# Shaping a minibinder for a putative 3-methyladenine DNA glycosylase

A site that mixes oily side chains, charges and exposed loop backbone poses a chemical problem: a binder must cover the nonpolar patches while replacing the hydrogen bonds that polar groups make with water. Here the site belongs to a bacterial putative 3-methyladenine DNA glycosylase, and the binder has 66 residues. All structures and binding outcomes are predictions, with no affinity measurements behind them.

Target sequence: MTLEPLPRDFYAPTADVVAPQLLGHFLLRRIGNEWLGGEIVETEAYLVNDPACHAYVRETPRNAMMWGENGFAYVFRIYGSYFCVNAVTRPRGFAEAVLIRAIEPRLNPQKMKQLREVKKEIELSNGPSKLCLALGISGAQNGLDLVSPDSDLIIARNQERLHFLQNRGEIIRTSRIGLSRAADWPLRWYLGGSKSVSKRGIAHLGPWEMPVSPL

Starting binder: EDLDFESFDPSDFKNLEEFTDEELDDENSPAFKEALKGFEKYYKVSGEEAKKKFKKFLKVLRKLLR

Backbone model:
């Protein structure tokens, strides 16, 4: 299999455009001479002016990558020992990103099982912290260039993406998980027919526009 | 039922990281009420049963994440 990273301009649009477009492509991590990972089946968008976005108030050392160039990985720590991995979107100066919430374990699942011990294989990578454990993603991968062929963390083109999507049902757009603010904004996408989706939701039908807050 | 940490993803409760333990131990606080609402939605539980389960969940979560 030839690994072709998605190009930098793939990440130039807003996060709510990029997030569904990532579905079906491969999130891949290189450890030594081995690649591991699988098809992205669930994503969330975090936008500029989004109260739930890490960069909503200001740039901080924690969220600095969100303000950087599109196509770079933003990895943040949660609860001391867990991580979430994001793809930064939009040009430098616009703090937006797509959170990768779940993948189907495809490439080298035995290595993934060495990194994350599970009783049931379905629990290997059906959640944002779970997939980071399964791929050995930590703060050391923060700032890696997802577009670079030399990177140990990439999102690679799935040449069979359309076929994969056809076999995974409809794309469902729904609310994001784990938020206190903007909790009902429909900025989470998942493949309805994938068993690796972390959490199903009520589909948001029709168009949506970011609310203009008078507060 | 008992939390299964194999099926549990801490990032699904990332809103809890912004609250102090003192806020989350006070069931009358805005933080507790907001966190409980998220817990109720996530586990599809409600009422006093949900509150009891949420308090147990917080104790287990804190113990495991230390």
């Amino acid at each position: 299999m030839t690994l072709e990273p998605l190009p930098r301009d793939f990440y130039a649009p807003t996060a709510d455009v990029v997030a569904p477009q990532l579905l079906g492509h491969f999130l891949l991590r290189r450890i030594g001479n081995e690649w591991l990972g699988g098809e992205i089946v669930e994503t969330e968008a975090y936008l500029v002016n989004d109260p739930a976005c890490h960069a909503y108030v200001r740039e901080t050392p924690r969220n600095a990558m969100m303000w950087g160039e599109n196509g770079f990985a933003y990895v943040f720590r949660i609860y001391g020992s867990y991580f979430c991995v994001n793809a930064v979107t939009r040009p430098r100066g616009f703090a937006e990103a797509v959170l990768i919430r779940a993948i189907e374990p495809r490439l080298n699942p035995q290595k993934m099982k060495q990194l994350r011990e599970v009783k049931k294989e379905i629990e290997l990578s059906n959640g944002p912290s779970k997939l980071c454990l399964a791929l050995g993603i930590s703060g050391a991968q923060n700032g890696l260039d997802l577009v670079s062929p030399d990177s140990d963390l990439i999102i690679a083109r799935n040449q069979e993406r359309l076929h994969f999507l056809q076999n995974r049902g409809e794309i469902i757009r729904t609310s994001r998980i784990g938020l206190s603010r903007a909790a009902d904004w429909p900025l989470r996408w998942y493949l309805g027919g994938s068993k690796s989706v972390s959490k199903r939701g009520i589909a948001h039908l029709g168009p949506w526009e970011m609310p203009v807050s008078p507060l | 039922e008992d939390l299964d940490f194999e099926s549990f993803d801490p990032s699904d409760f990332k809103n809890l990281e912004e609250f102090t333990d003192e806020e989350l131990d006070d069931e009358n606080s805005p933080a507790f009420k907001e966190a409980l609402k998220g817990f109720e939605k996530y586990y599809k539980v409600s009422g006093e049963e949900a509150k009891k389960k949420f308090k147990k969940f917080l104790k287990v979560l804190r113990k495991l994440l230390r």

Each candidate is compared with its parent, the best design so far. Mutations are always in the binder and carry forward only when a candidate becomes the parent.

## p.Glu6Phe/p.Glu17Pro

Q: Binder loop residue Glu6 hydrogen-bonds to the backbone of target Lys119 and Lys120. Glu17, in helix 1, pairs with target Arg62 and contacts Ile78 and Tyr79. What do phenylalanine and proline do here?

A: Predicted binding is greatly reduced, and no reliable placement emerges. Lost polar contacts or a proline-distorted helix could be responsible.

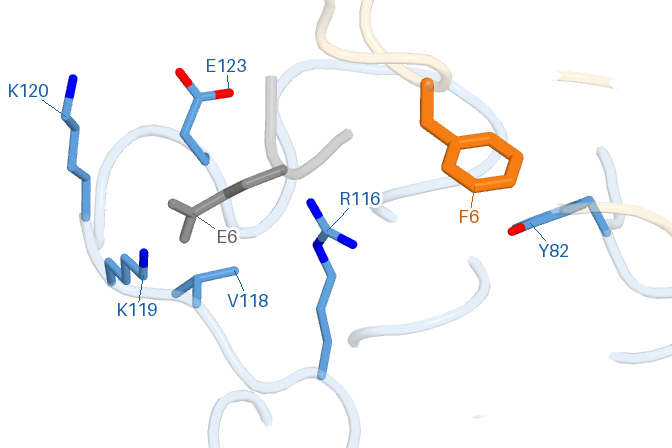
p.Glu6Phe overlaid on the parent's pose, with the old side chain gray, the new one orange and target residues, including Lys119, Lys120 and Glu123, blue. Here and below, any dashes link polar atoms that lie close in one sampled model; the text counts only contacts that most of the models share.

## p.Asn15Leu

Q: Asn15, in binder helix 1, shares a backbone hydrogen bond with target Gly178, touches Leu179 and hydrogen-bonds to Ser180. How does nonpolar leucine compare?

A: Predicted binding is essentially unchanged, and the parent stays. Leucine simply rests against target Ser180, suggesting that asparagine's hydrogen bonds bring little net benefit.

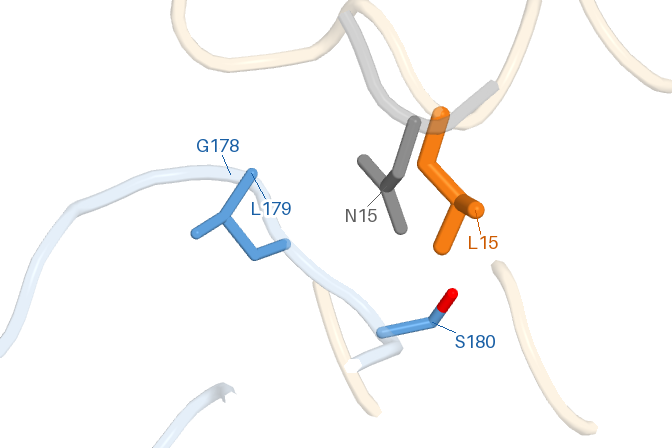
p.Asn15Leu beside target Gly178, Leu179 and Ser180.

## p.Phe13Ile/p.Lys14Gly

Q: In binder helix 1, the Phe13 backbone hydrogen-bonds to target Tyr79. Lys14 contacts target Ile78 and Ile177, near the like-charged Arg101. What happens with isoleucine and glycine?

A: This is a much poorer predicted binder, with no dependable pose. Branched isoleucine and flexible glycine may both weaken the helix, but their effects cannot be separated.

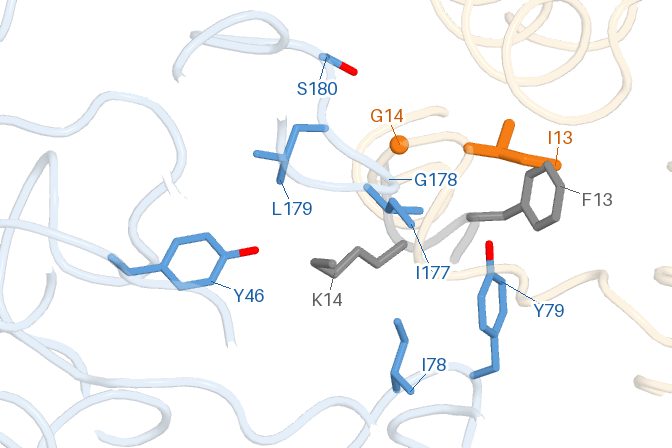
p.Phe13Ile/p.Lys14Gly overlaid on the parent's pose, near target Ile78, Tyr79 and Ile177.

## p.Gly38Ile

Q: Gly38, in binder helix 3, makes no lasting target contact. What does isoleucine change?

A: The modelled interface improves greatly, and this candidate becomes the parent. Ile38 lies against target Gly178, Leu179 and Ser180, probably filling empty space with nonpolar surface. Among other shifts, binder Lys41 gains a hydrogen bond to the target Ala183 backbone.

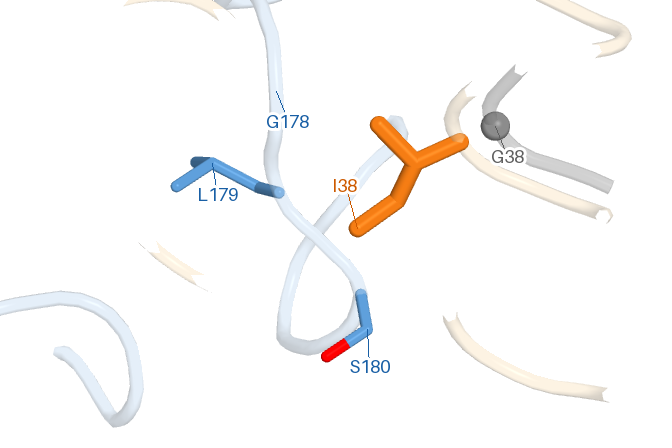
p.Gly38Ile with target Gly178, Leu179 and Ser180.

## p.Asn15Asp

Q: Binder Asn15 now hydrogen-bonds to the backbone of target Gly178. Does swapping its amide for a carboxylate matter?

A: The candidate scores level with the parent, which is retained. Asp15 only grazes the target loop, again suggesting that this side chain contributes little.

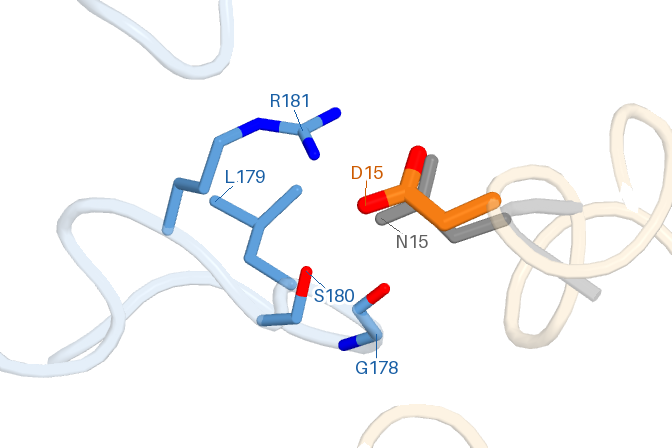
p.Asn15Asp near target Gly178 through Arg181.

## p.Ser11Leu/p.Ile38Leu

Q: Ser11, in binder helix 1, touches target Pro128, while binder Ile38 covers target Gly178 through Ser180. How does leucine at both positions fare?

A: Predicted binding hardly changes, so neither mutation is kept. Leu11 adds nonpolar contacts with target Ile78, Cys84 and Leu99, while Leu38 misses target Ser180. A gain and a loss may cancel, or both mutations may be neutral.

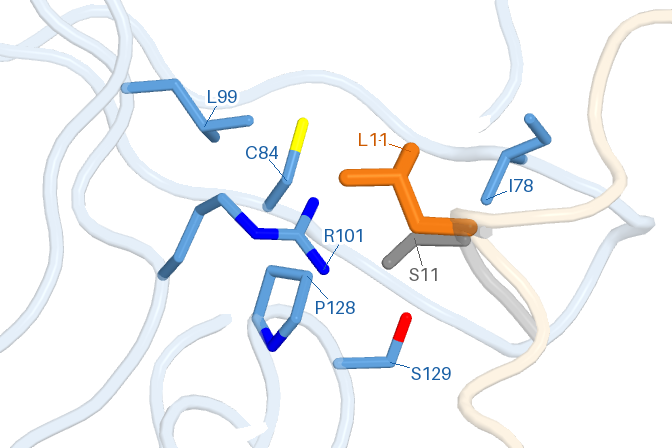
p.Ser11Leu among target Ile78, Cys84, Leu99 and Pro128.

## p.Lys14Glu

Q: Binder Lys14 now leans on target Phe76 and Ile78. What follows from reversing its charge?

A: The mutation is predicted to destabilize the complex severely, leaving the binder's position uncertain. A carboxylate may be costly beside these nonpolar residues, especially on a helix that already carries binder Asp12 and Glu17.

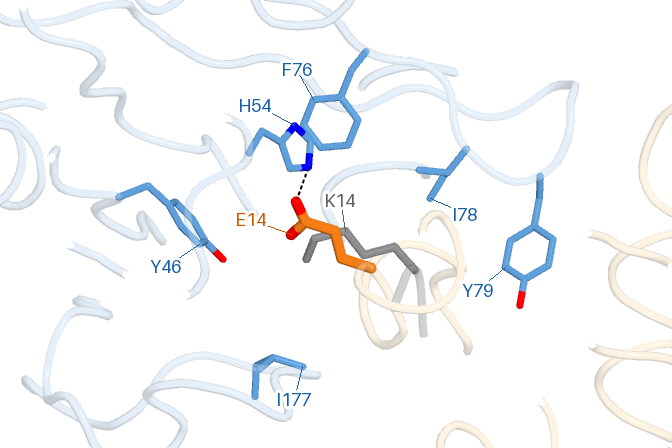
p.Lys14Glu near target Phe76, Ile78 and Ile177.

## p.Tyr42Glu

Q: Tyr42, in binder helix 3, rests on target Ile177 and Lys199, and its backbone hydrogen-bonds to that lysine. How does glutamate compare?

A: It scores far below the parent. Glu42 still touches both residues and forms a salt bridge with target Lys199, but binder Asn15 and Lys41 lose hydrogen bonds. The ion pair probably cannot replace an aromatic ring's broad packing surface.

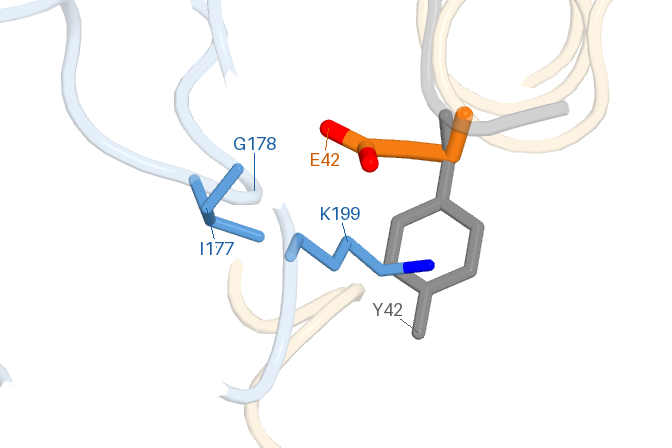
p.Tyr42Glu beside target Ile177 and Lys199.

## p.Leu65Val

Q: Leu65, in binder helix 4, touches target Tyr79. What does the smaller valine do?

A: Predicted binding is improved, and Val65 carries forward. It still meets target Tyr79, so the contacts do not explain the gain.

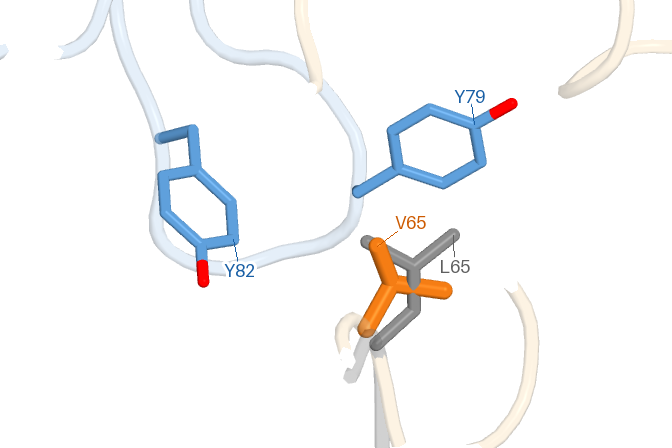
p.Leu65Val with target Tyr79 and Tyr82.

## p.Asp9Leu

Q: Binder loop residue Asp9 sits against target Gly127 and Pro128, hydrogen-bonding to the Ser129 side chain and the Ser129 and Lys130 backbone. How does similarly shaped leucine fare?

A: The modelled interface deteriorates sharply, with no trustworthy arrangement. Aspartate probably caps the start of a target helix, accepting hydrogen bonds from exposed backbone amides, which leucine cannot do.

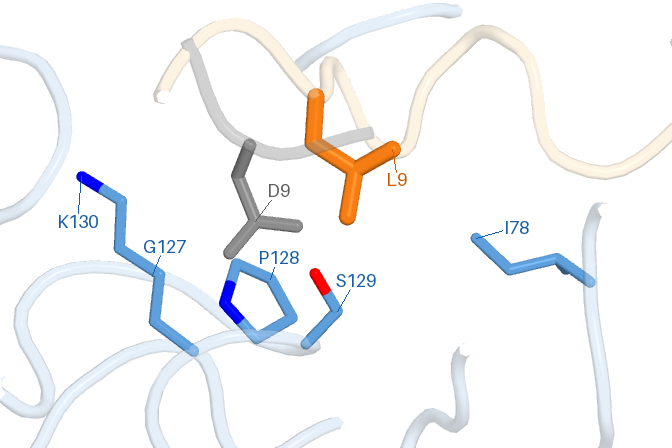
p.Asp9Leu overlaid on the parent's pose, beside target Gly127 through Lys130.

## p.Asp12Asn

Q: Asp12, in binder helix 1, forms a salt bridge with target Arg101 and touches Ile177. What is the effect of its neutral counterpart?

A: Asparagine gives a far poorer predicted binder that cannot be placed reliably. Because the shape is nearly preserved, the missing negative charge is the likely cause.

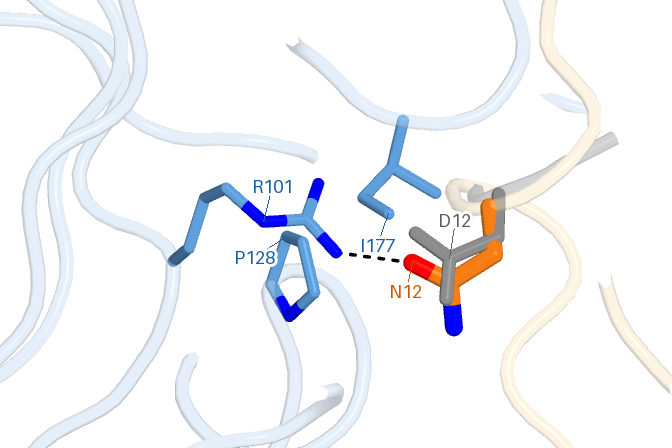
p.Asp12Asn near target Arg101, Pro128 and Ile177.

## p.Glu17Asp

Q: Binder Glu17 now lies against target Ile78 and Tyr79, hydrogen-bonding with the latter. Does the acid's length matter?

A: Predicted binding is about the same, and Glu17 stays. Asp17 still touches target Tyr79 and bonds to its backbone, which may be sufficient here.

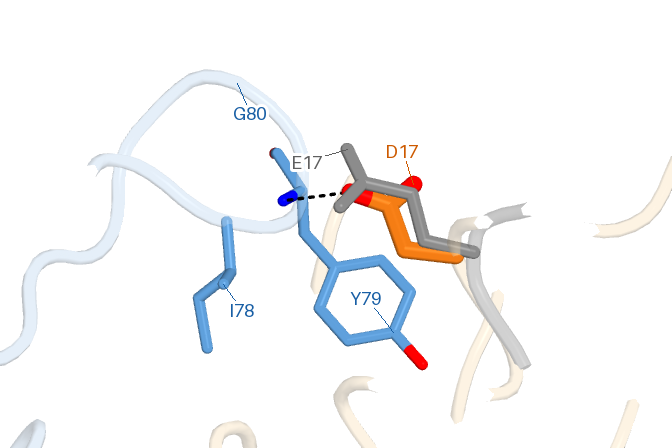
p.Glu17Asp beside target Ile78, Tyr79 and Gly80.

## p.Asn15Tyr/p.Ile38His

Q: Binder Asn15 bonds to target Gly178, and binder Ile38 covers the same loop. What happens with tyrosine and histidine?

A: The pair scores far below the parent. Tyr15 keeps contact with target Gly178, but His38 only brushes target Leu179. Since position 15 tolerates other mutations, lost packing at 38 seems the likelier cause, though tyrosine's bulk may contribute.

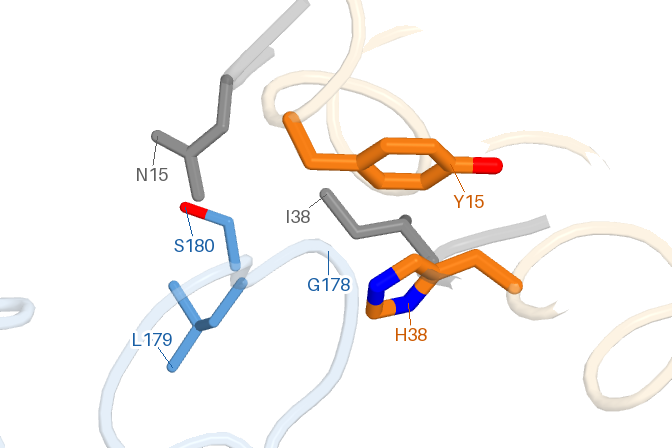
p.Asn15Tyr/p.Ile38His with target Gly178, Leu179 and Ser180.

## p.Glu34Pro

Q: Glu34, in binder helix 3, touches and hydrogen-bonds to target Ser180. How does proline compare?

A: Predicted binding is reduced. Pro34 makes no persistent contact, and binder Ile38 also loses touch with target Ser180. Besides removing a hydrogen bond, proline may shift the helix.

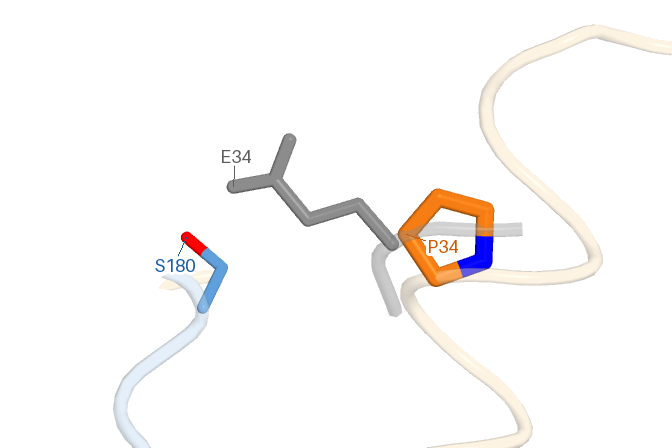
p.Glu34Pro near target Ser180.

## p.Ser11Trp/p.Phe13Ile

Q: Binder Ser11 meets target Pro128, and the binder's Phe13 backbone bonds to target Tyr79. What do tryptophan and isoleucine change?

A: They are predicted to destabilize the complex greatly, and no convincing pose remains. Tryptophan may be too large, but p.Phe13Ile also appears in another much poorer candidate, so either could be responsible.

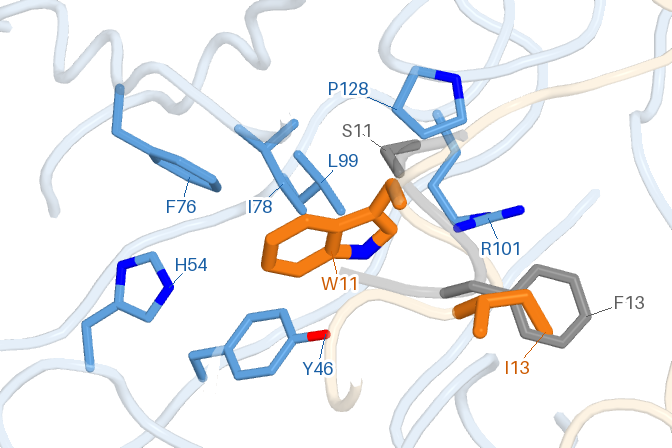
p.Ser11Trp/p.Phe13Ile near target Phe76, Ile78, Arg101 and Pro128.

## p.Lys14Ala/p.Leu64Lys

Q: Binder Lys14 contacts target Phe76 and Ile78, while Leu64, in binder helix 4, skims target Tyr82. How do alanine and lysine fare?

A: This is a better predicted binder, and both mutations are kept. Ala14 still touches target Ile78, and the Lys64 backbone hydrogen-bonds to target Tyr82. Alanine favors helices more than glycine and avoids glutamate's charge, which may help, but neither mutation is tested alone.

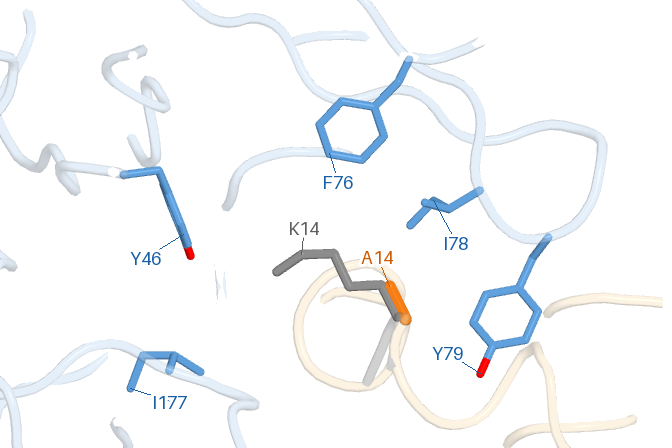
p.Lys14Ala beside target Phe76, Ile78 and Ile177.

## What the predictions favor

The best design carries p.Lys14Ala/p.Gly38Ile/p.Leu64Lys/p.Leu65Val and is a far better predicted binder than the start.

Final binder: EDLDFESFDPSDFANLEEFTDEELDDENSPAFKEALKIFEKYYKVSGEEAKKKFKKFLKVLRKKVR

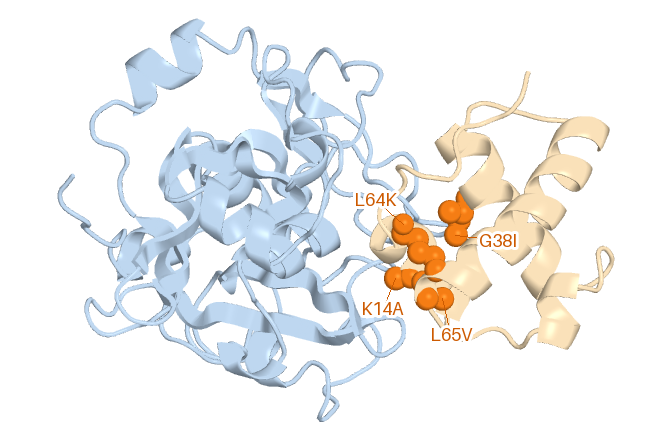
The final complex, with the target pale blue, the binder pale orange and side chains that differ from the start as orange spheres.

The predictions favor two acidic anchors on the binder: Asp9 for the backbone of target Ser129 and Lys130, and Asp12 for target Arg101. They also favor an aliphatic side chain at binder position 38 against target Gly178 through Ser180, tyrosine at 42 against target Ile177 and Lys199, and valine over leucine at 65 beside target Tyr79.

Elsewhere on the binder, position 15 accepts asparagine, leucine or aspartate, position 17 accepts either acid, and Ala14 is favored together with Lys64. The predictions argue against neutralizing either anchor, placing glutamate at 14 or 42, or replacing Glu34 with proline. Phe6, Trp11, Ile13, Gly14, Tyr15, Pro17 and His38 also warrant caution, although the evidence against them comes only from paired mutations.